The target was a DRBM domain-containing protein from Rhizoctonia solani, possibly a single domain of it: MSSTNTTTYRLNPGGDPDDRFDWSEAFETWQQRRRVHVNWTFNPVPASNNWSATVVLAGRTITGEGATKKKAKNNAVMNIERASILS

The starting binder was a nanobody, numbered here sequentially along its chain: QVQLVQSGGGLVQAGGSLRLSCAASVRTFSSYNMGWYRQAPGKQRELVADIFTNNGKIYADSGKGRFTISRDNAKNTVYLQMNRLKPEDTAVYYCHAVLRANPSDKAWGQGTQVTVSS

The target site combined a strand surface, including Arg60 through Glu65, with helical residues, including Asp18, Asn79 and Arg82. All structures and binding effects described here came from computer prediction, not from experiment. Each mutant was built on the template, the best design so far, and compared with it.

The first mutant changed Asn55 to Ile and Tyr59 to Ile in CDR2. Asn55 had hydrogen-bonded to target Glu65, and Tyr59's backbone to that of target Thr61. Think of the pair as a large downgrade to predicted binding. No reliable pose emerged, perhaps because isoleucine cannot reproduce asparagine's side-chain bond.

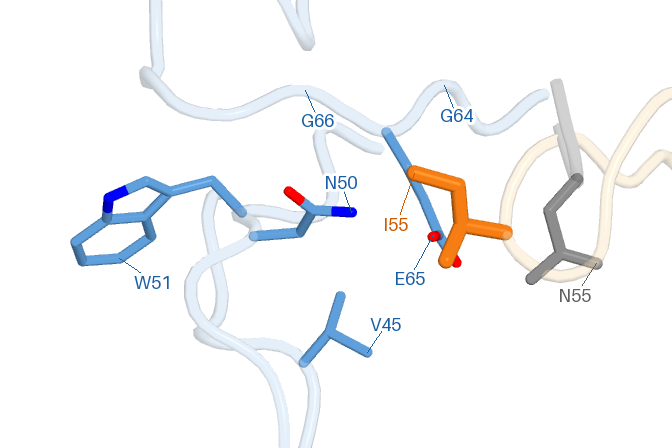
Asn55 to Ile, overlaid on the template's pose near target Glu65, with the old side chain gray, the new one orange and target residues blue. In every panel, a dashed line is a polar contact in that particular model; only those that persist from model to model count as bonds in the text.

Next came Ile58 to Phe and Tyr59 to Trp. Ile58 had rested against target Arg60 and Ile62, beside Tyr59's backbone bond. The mutant was classed as strongly affinity-reducing in the model. Its placement was uncertain, and the larger rings may have crowded the paired strands.

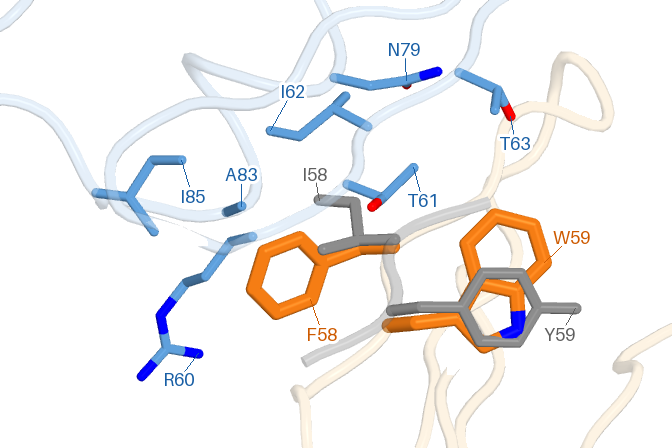
Ile58 to Phe and Tyr59 to Trp near target Arg60, Thr61 and Ile62.

Asn54 to Leu altered a CDR2 residue that had grazed target Glu65, Asn75, Asn79 and Arg82. It made the binder far less sticky in the prediction. No dependable pose remained, suggesting that this polar neighborhood suited an amide better than a hydrocarbon.

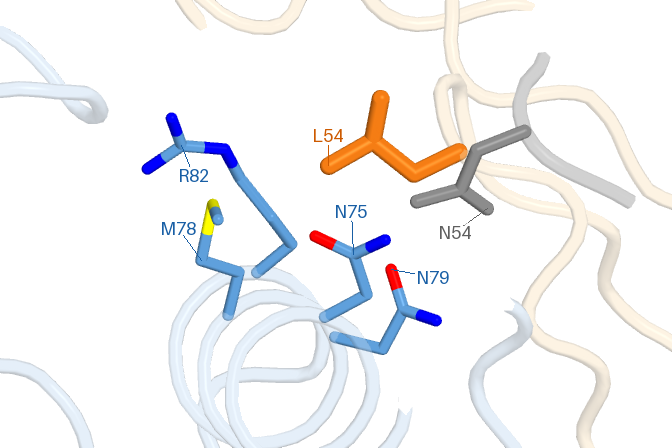
Asn54 to Leu near target Asn75, Asn79 and Arg82.

Gly56 to Arg was paired with Lys57 to Thr. Gly56 had brushed target Thr63, Gly64 and Asn79, while Lys57 had bonded to Thr63 through the backbone. Together they were a major computed downgrade. The model could not place the binder reliably, possibly for lack of room for arginine.

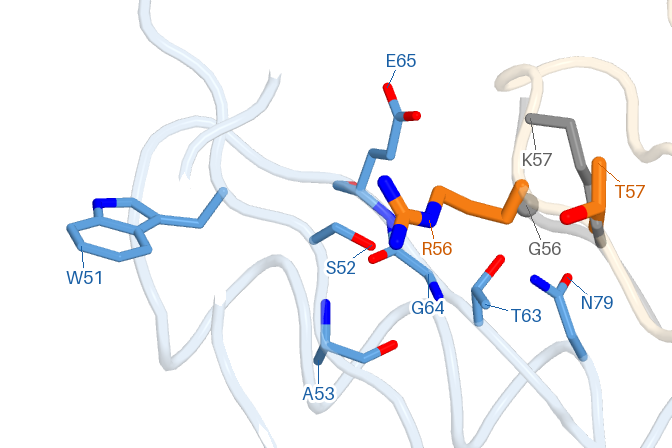
Gly56 to Arg and Lys57 to Thr, overlaid on the template's pose near target Thr63, Gly64 and Asn79.

Asn55 to Tyr and Lys57 to Leu replaced the partners of target Glu65 and Thr63. The predicted classification was sharply affinity-reducing. The pose was unresolved, and either mutation could have been responsible.

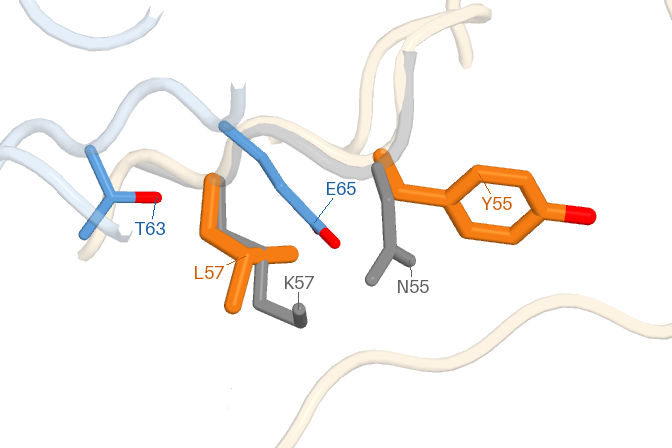
Asn55 to Tyr and Lys57 to Leu near target Thr63 and Glu65.

Another mutant combined Phe52 to Thr with Asn55 to Val. Phe52, also in CDR2, had lain against target Asn79 and Arg82, and Asn55 against Glu65. Modelled stickiness fell steeply. No trustworthy pose was found, plausibly because both a broad ring and a hydrogen-bonding amide were gone.

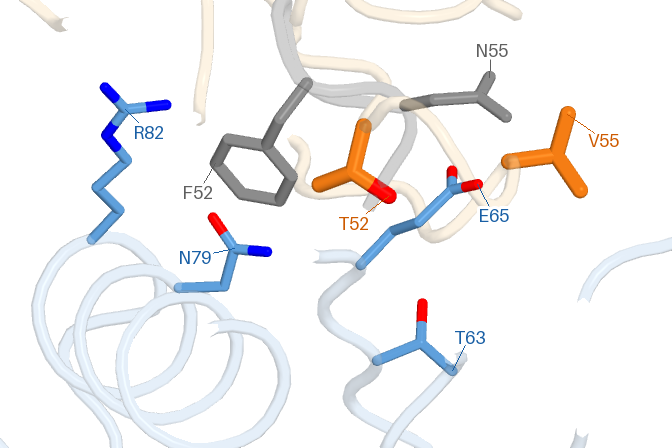
Phe52 to Thr and Asn55 to Val near target Glu65, Asn79 and Arg82.

Phe52 to Ile and Ile58 to Val shrank the side chains meeting the target's helix and its Arg60 and Ile62, respectively. Think of this as a severe downgrade to expected binding. The binder had no convincing placement, and the smaller residues may have left gaps.

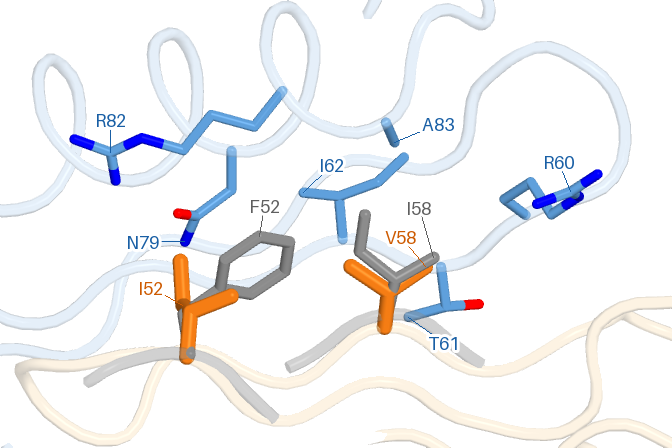
Phe52 to Ile and Ile58 to Val, overlaid on the template's pose near target Arg60, Ile62, Asn79 and Arg82.

Phe52 to Leu and Tyr59 to Arg changed the residues touching target Asn79, Arg82 and Thr61. The computed verdict was heavily affinity-reducing, with no reliable pose. A flat ring can lie along arginine's guanidinium group, which leucine may have imitated poorly.

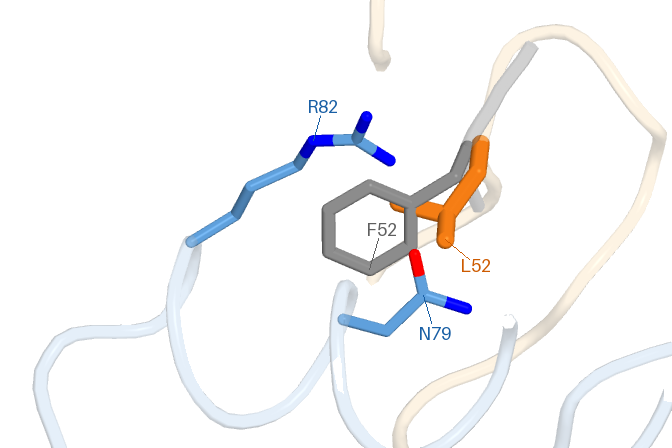
Phe52 to Leu, overlaid on the template's pose near target Asn79 and Arg82.

Ile58 to Leu rearranged the side chain lying against target Arg60 and Ile62. It rendered the binder far stickier in the prediction, and this mutant became the template. Leucine kept the same partners, so the contacts alone did not explain the gain. Branching farther from the backbone may have given a better fit at equal size.

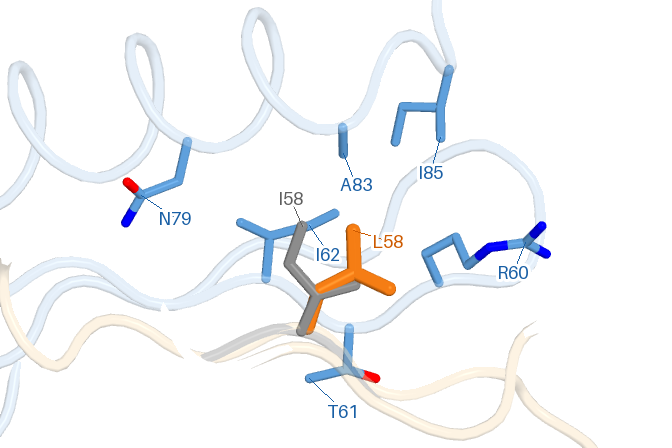
Ile58 to Leu near target Arg60 and Ile62.

Phe52 to Leu was then joined by Lys57 to Tyr, altering the contacts with target Asn79, Arg82 and Thr63. The pair was a large downgrade to modelled binding, without a dependable pose. Every mutant lacking Phe52 had fared badly, hinting that the ring mattered, although each carried another mutation.

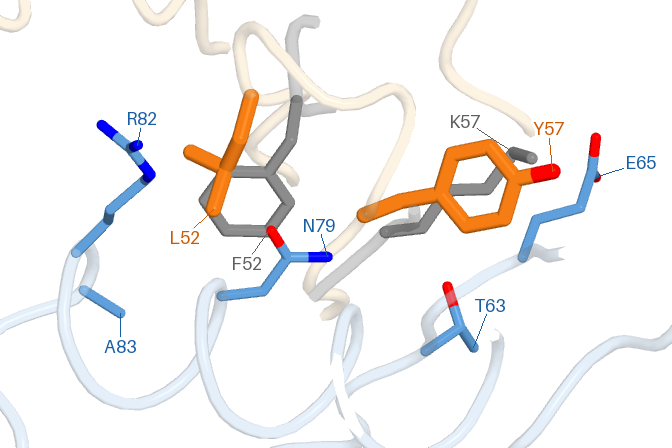
Phe52 to Leu and Lys57 to Tyr near target Thr63, Asn79 and Arg82.

Thr53 to Gly accompanied Asn54 to Arg. In this template, Thr53 had no lasting target contact, and Asn54 hydrogen-bonded to target Asn79. The model classed the mutant as strongly affinity-reducing and left its pose unresolved. Arginine may have been too long to keep that bond, or glycine may have loosened the loop.

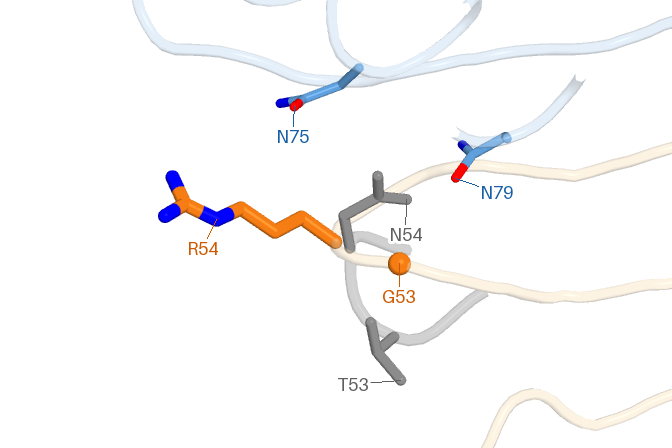
Thr53 to Gly and Asn54 to Arg, overlaid on the template's pose near target Asn75 and Asn79.

Lys57 to Thr was tried alone, at the position whose backbone bonded to target Thr63. The binder was predicted to be about as sticky as before, and the template stayed. Threonine preserved the backbone bonding and added a side-chain bond to Thr63. Binder Lys64 gained a hydrogen bond to target Thr61, while Asn55 lost its bond to Glu65, perhaps offsetting the gains. This tolerance pointed to Gly56 to Arg as the likelier problem in the earlier pairing.

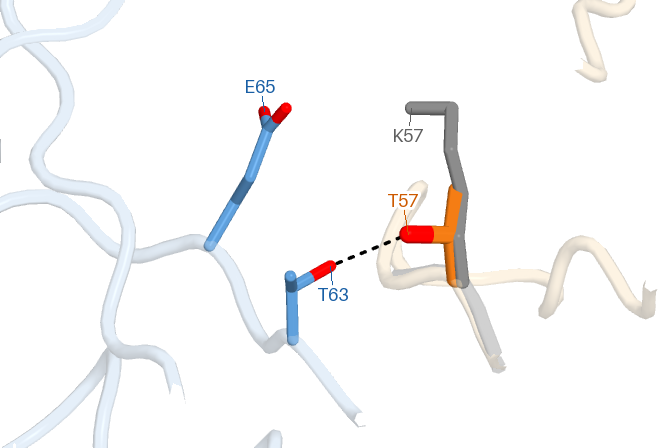
Lys57 to Thr near target Thr63 and Glu65.

Ser31 to Asp in CDR1 came with Arg100 to Tyr in CDR3. Ser31 had no persistent contact, while Arg100 formed a salt bridge with target Asp18 but sat near the similarly charged Arg82. Think of the pair as an upgrade to predicted binding, and both mutations entered the template. Tyr100 hydrogen-bonded to Asp18, lay against Arg82 and made a backbone bond with it, whereas Asp31 stayed out of contact. Relief of charge repulsion probably helped, though neither mutation was tested alone.

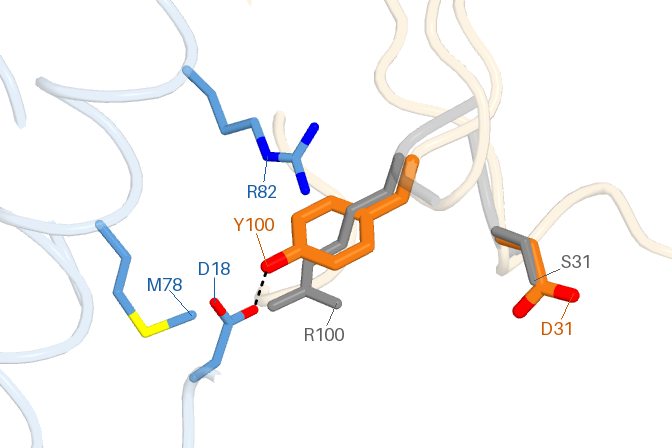
Ser31 to Asp and Arg100 to Tyr, with target Asp18, Met78 and Arg82.

Asn33 to Asp in CDR1 and Pro103 to Arg in CDR3 changed residues that had only skimmed target Arg82. The computed classification was affinity-enhancing, and both were carried forward. Asp33 formed a salt bridge with Arg82, while Arg103 still only skimmed it. Binder Thr53 gained a hydrogen bond to Arg82, and Tyr100 lost its backbone bond there. Charge pairing was a plausible, though not isolated, explanation.

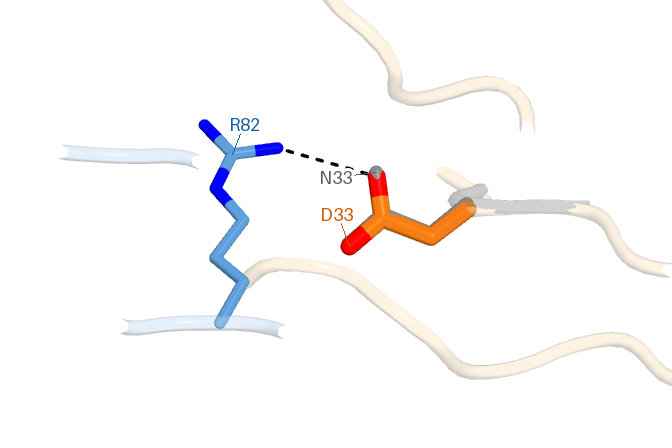
Asn33 to Asp near target Arg82.

Ala101 to Arg lengthened a CDR3 residue with no stable target contact. Modelled stickiness was essentially unchanged, and the template was kept. Arginine only brushed target Asp16 and Pro17, apparently too loosely to benefit from the opposite charge.

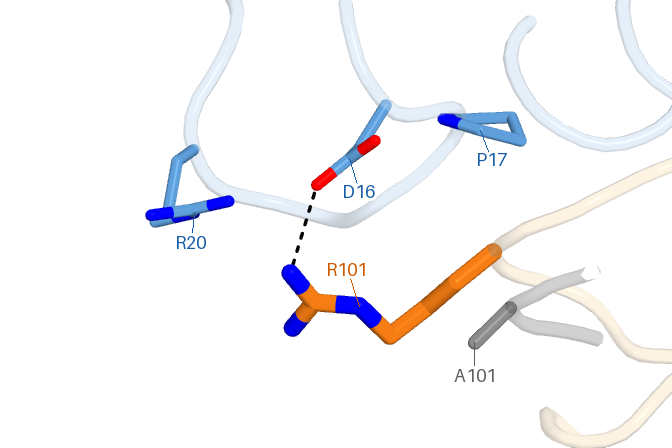
Ala101 to Arg near target Asp16, Pro17 and Arg20.

Tyr100 to Trp enlarged the ring that bonded to target Asp18 and leaned on Arg82. Think of it as neutral for expected binding, so tyrosine stayed. Tryptophan touched Pro17, Asp18 and Arg82 but lacked the hydrogen bond, perhaps trading it for broader packing.

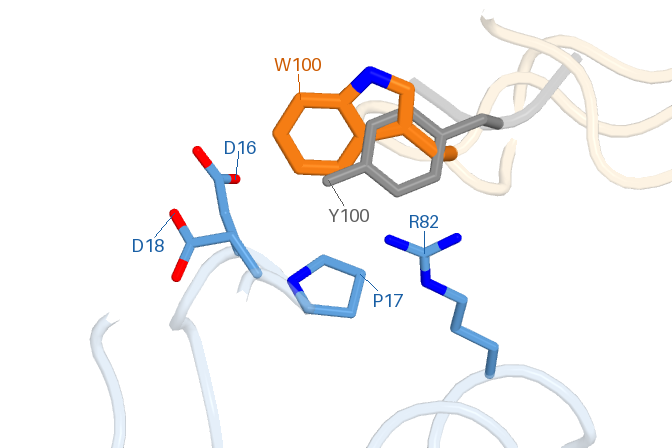
Tyr100 to Trp near target Pro17, Asp18 and Arg82.

Gly56 to Thr added a side chain where CDR2 had lightly touched target Thr63, Gly64 and Asn79. The prediction was strongly affinity-reducing, and no reliable pose remained. Together with the arginine result, this suggested a need for glycine's small size or backbone freedom.

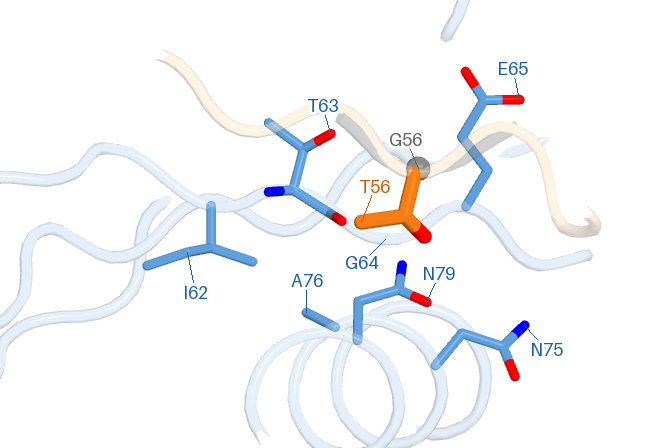
Gly56 to Thr, overlaid on the template's pose near target Thr63, Gly64 and Asn79.

Tyr59 to Arg was combined with Arg103 to Leu. Tyr59 had paired with target Thr61 through the backbone, and Arg103 had grazed Arg82. The binder became less sticky in the model, and the template stood. Arg59 kept the backbone bond and rested on Thr61, Leu103 made no lasting contact, and Asn55 no longer packed against Glu65. These small shifts did not reveal which mutation was responsible.

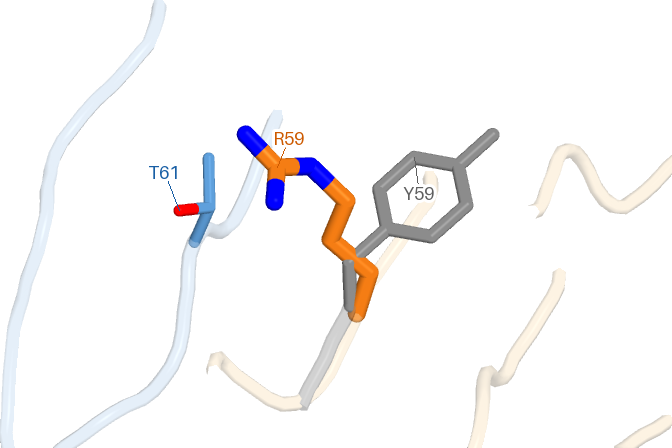
Tyr59 to Arg near target Thr61.

The best design carried Ser31 to Asp, Asn33 to Asp, Ile58 to Leu, Arg100 to Tyr and Pro103 to Arg. It had a confidently modelled interface and was predicted to bind far better than the starting nanobody: QVQLVQSGGGLVQAGGSLRLSCAASVRTFSDYDMGWYRQAPGKQRELVADIFTNNGKLYADSGKGRFTISRDNAKNTVYLQMNRLKPEDTAVYYCHAVLYANRSDKAWGQGTQVTVSS

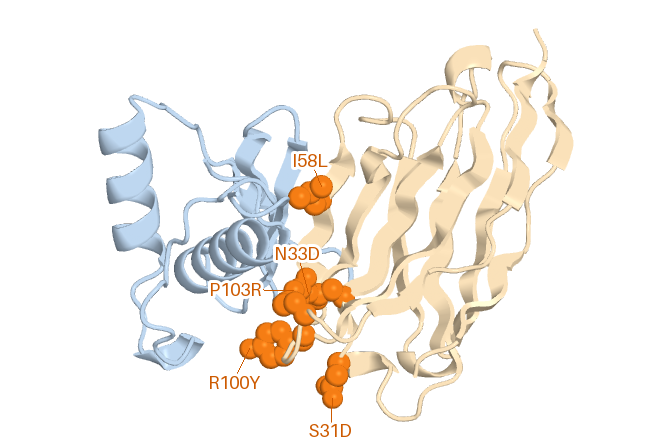
The final complex, with the target pale blue, the binder pale orange and side chains that differ from the start as orange spheres.

Overall, the predictions favored a binder whose backbone at positions 57, 59 and 61 paired with target Thr63, Thr61 and Gly59. Lysine or threonine served at 57. Leucine was preferred at 58, against target Arg60 and Ile62, with framework Leu47 also resting on Arg60. The models favored keeping glycine at 56 and asparagines at 54 and 55, facing target Asn79 and Glu65.

Around target Arg82, the favored arrangement was the ring of Phe52, an acidic Asp33, a hydrogen-bonding Thr53, and tyrosine or tryptophan at 100, which also reached target Asp18. The predictions argued against a side chain at 56 or leucine at 54. Less directly, since these came in paired mutations, they discouraged replacing Phe52 or Asn55, enlarging or shrinking residue 58, and placing a positive charge at 100.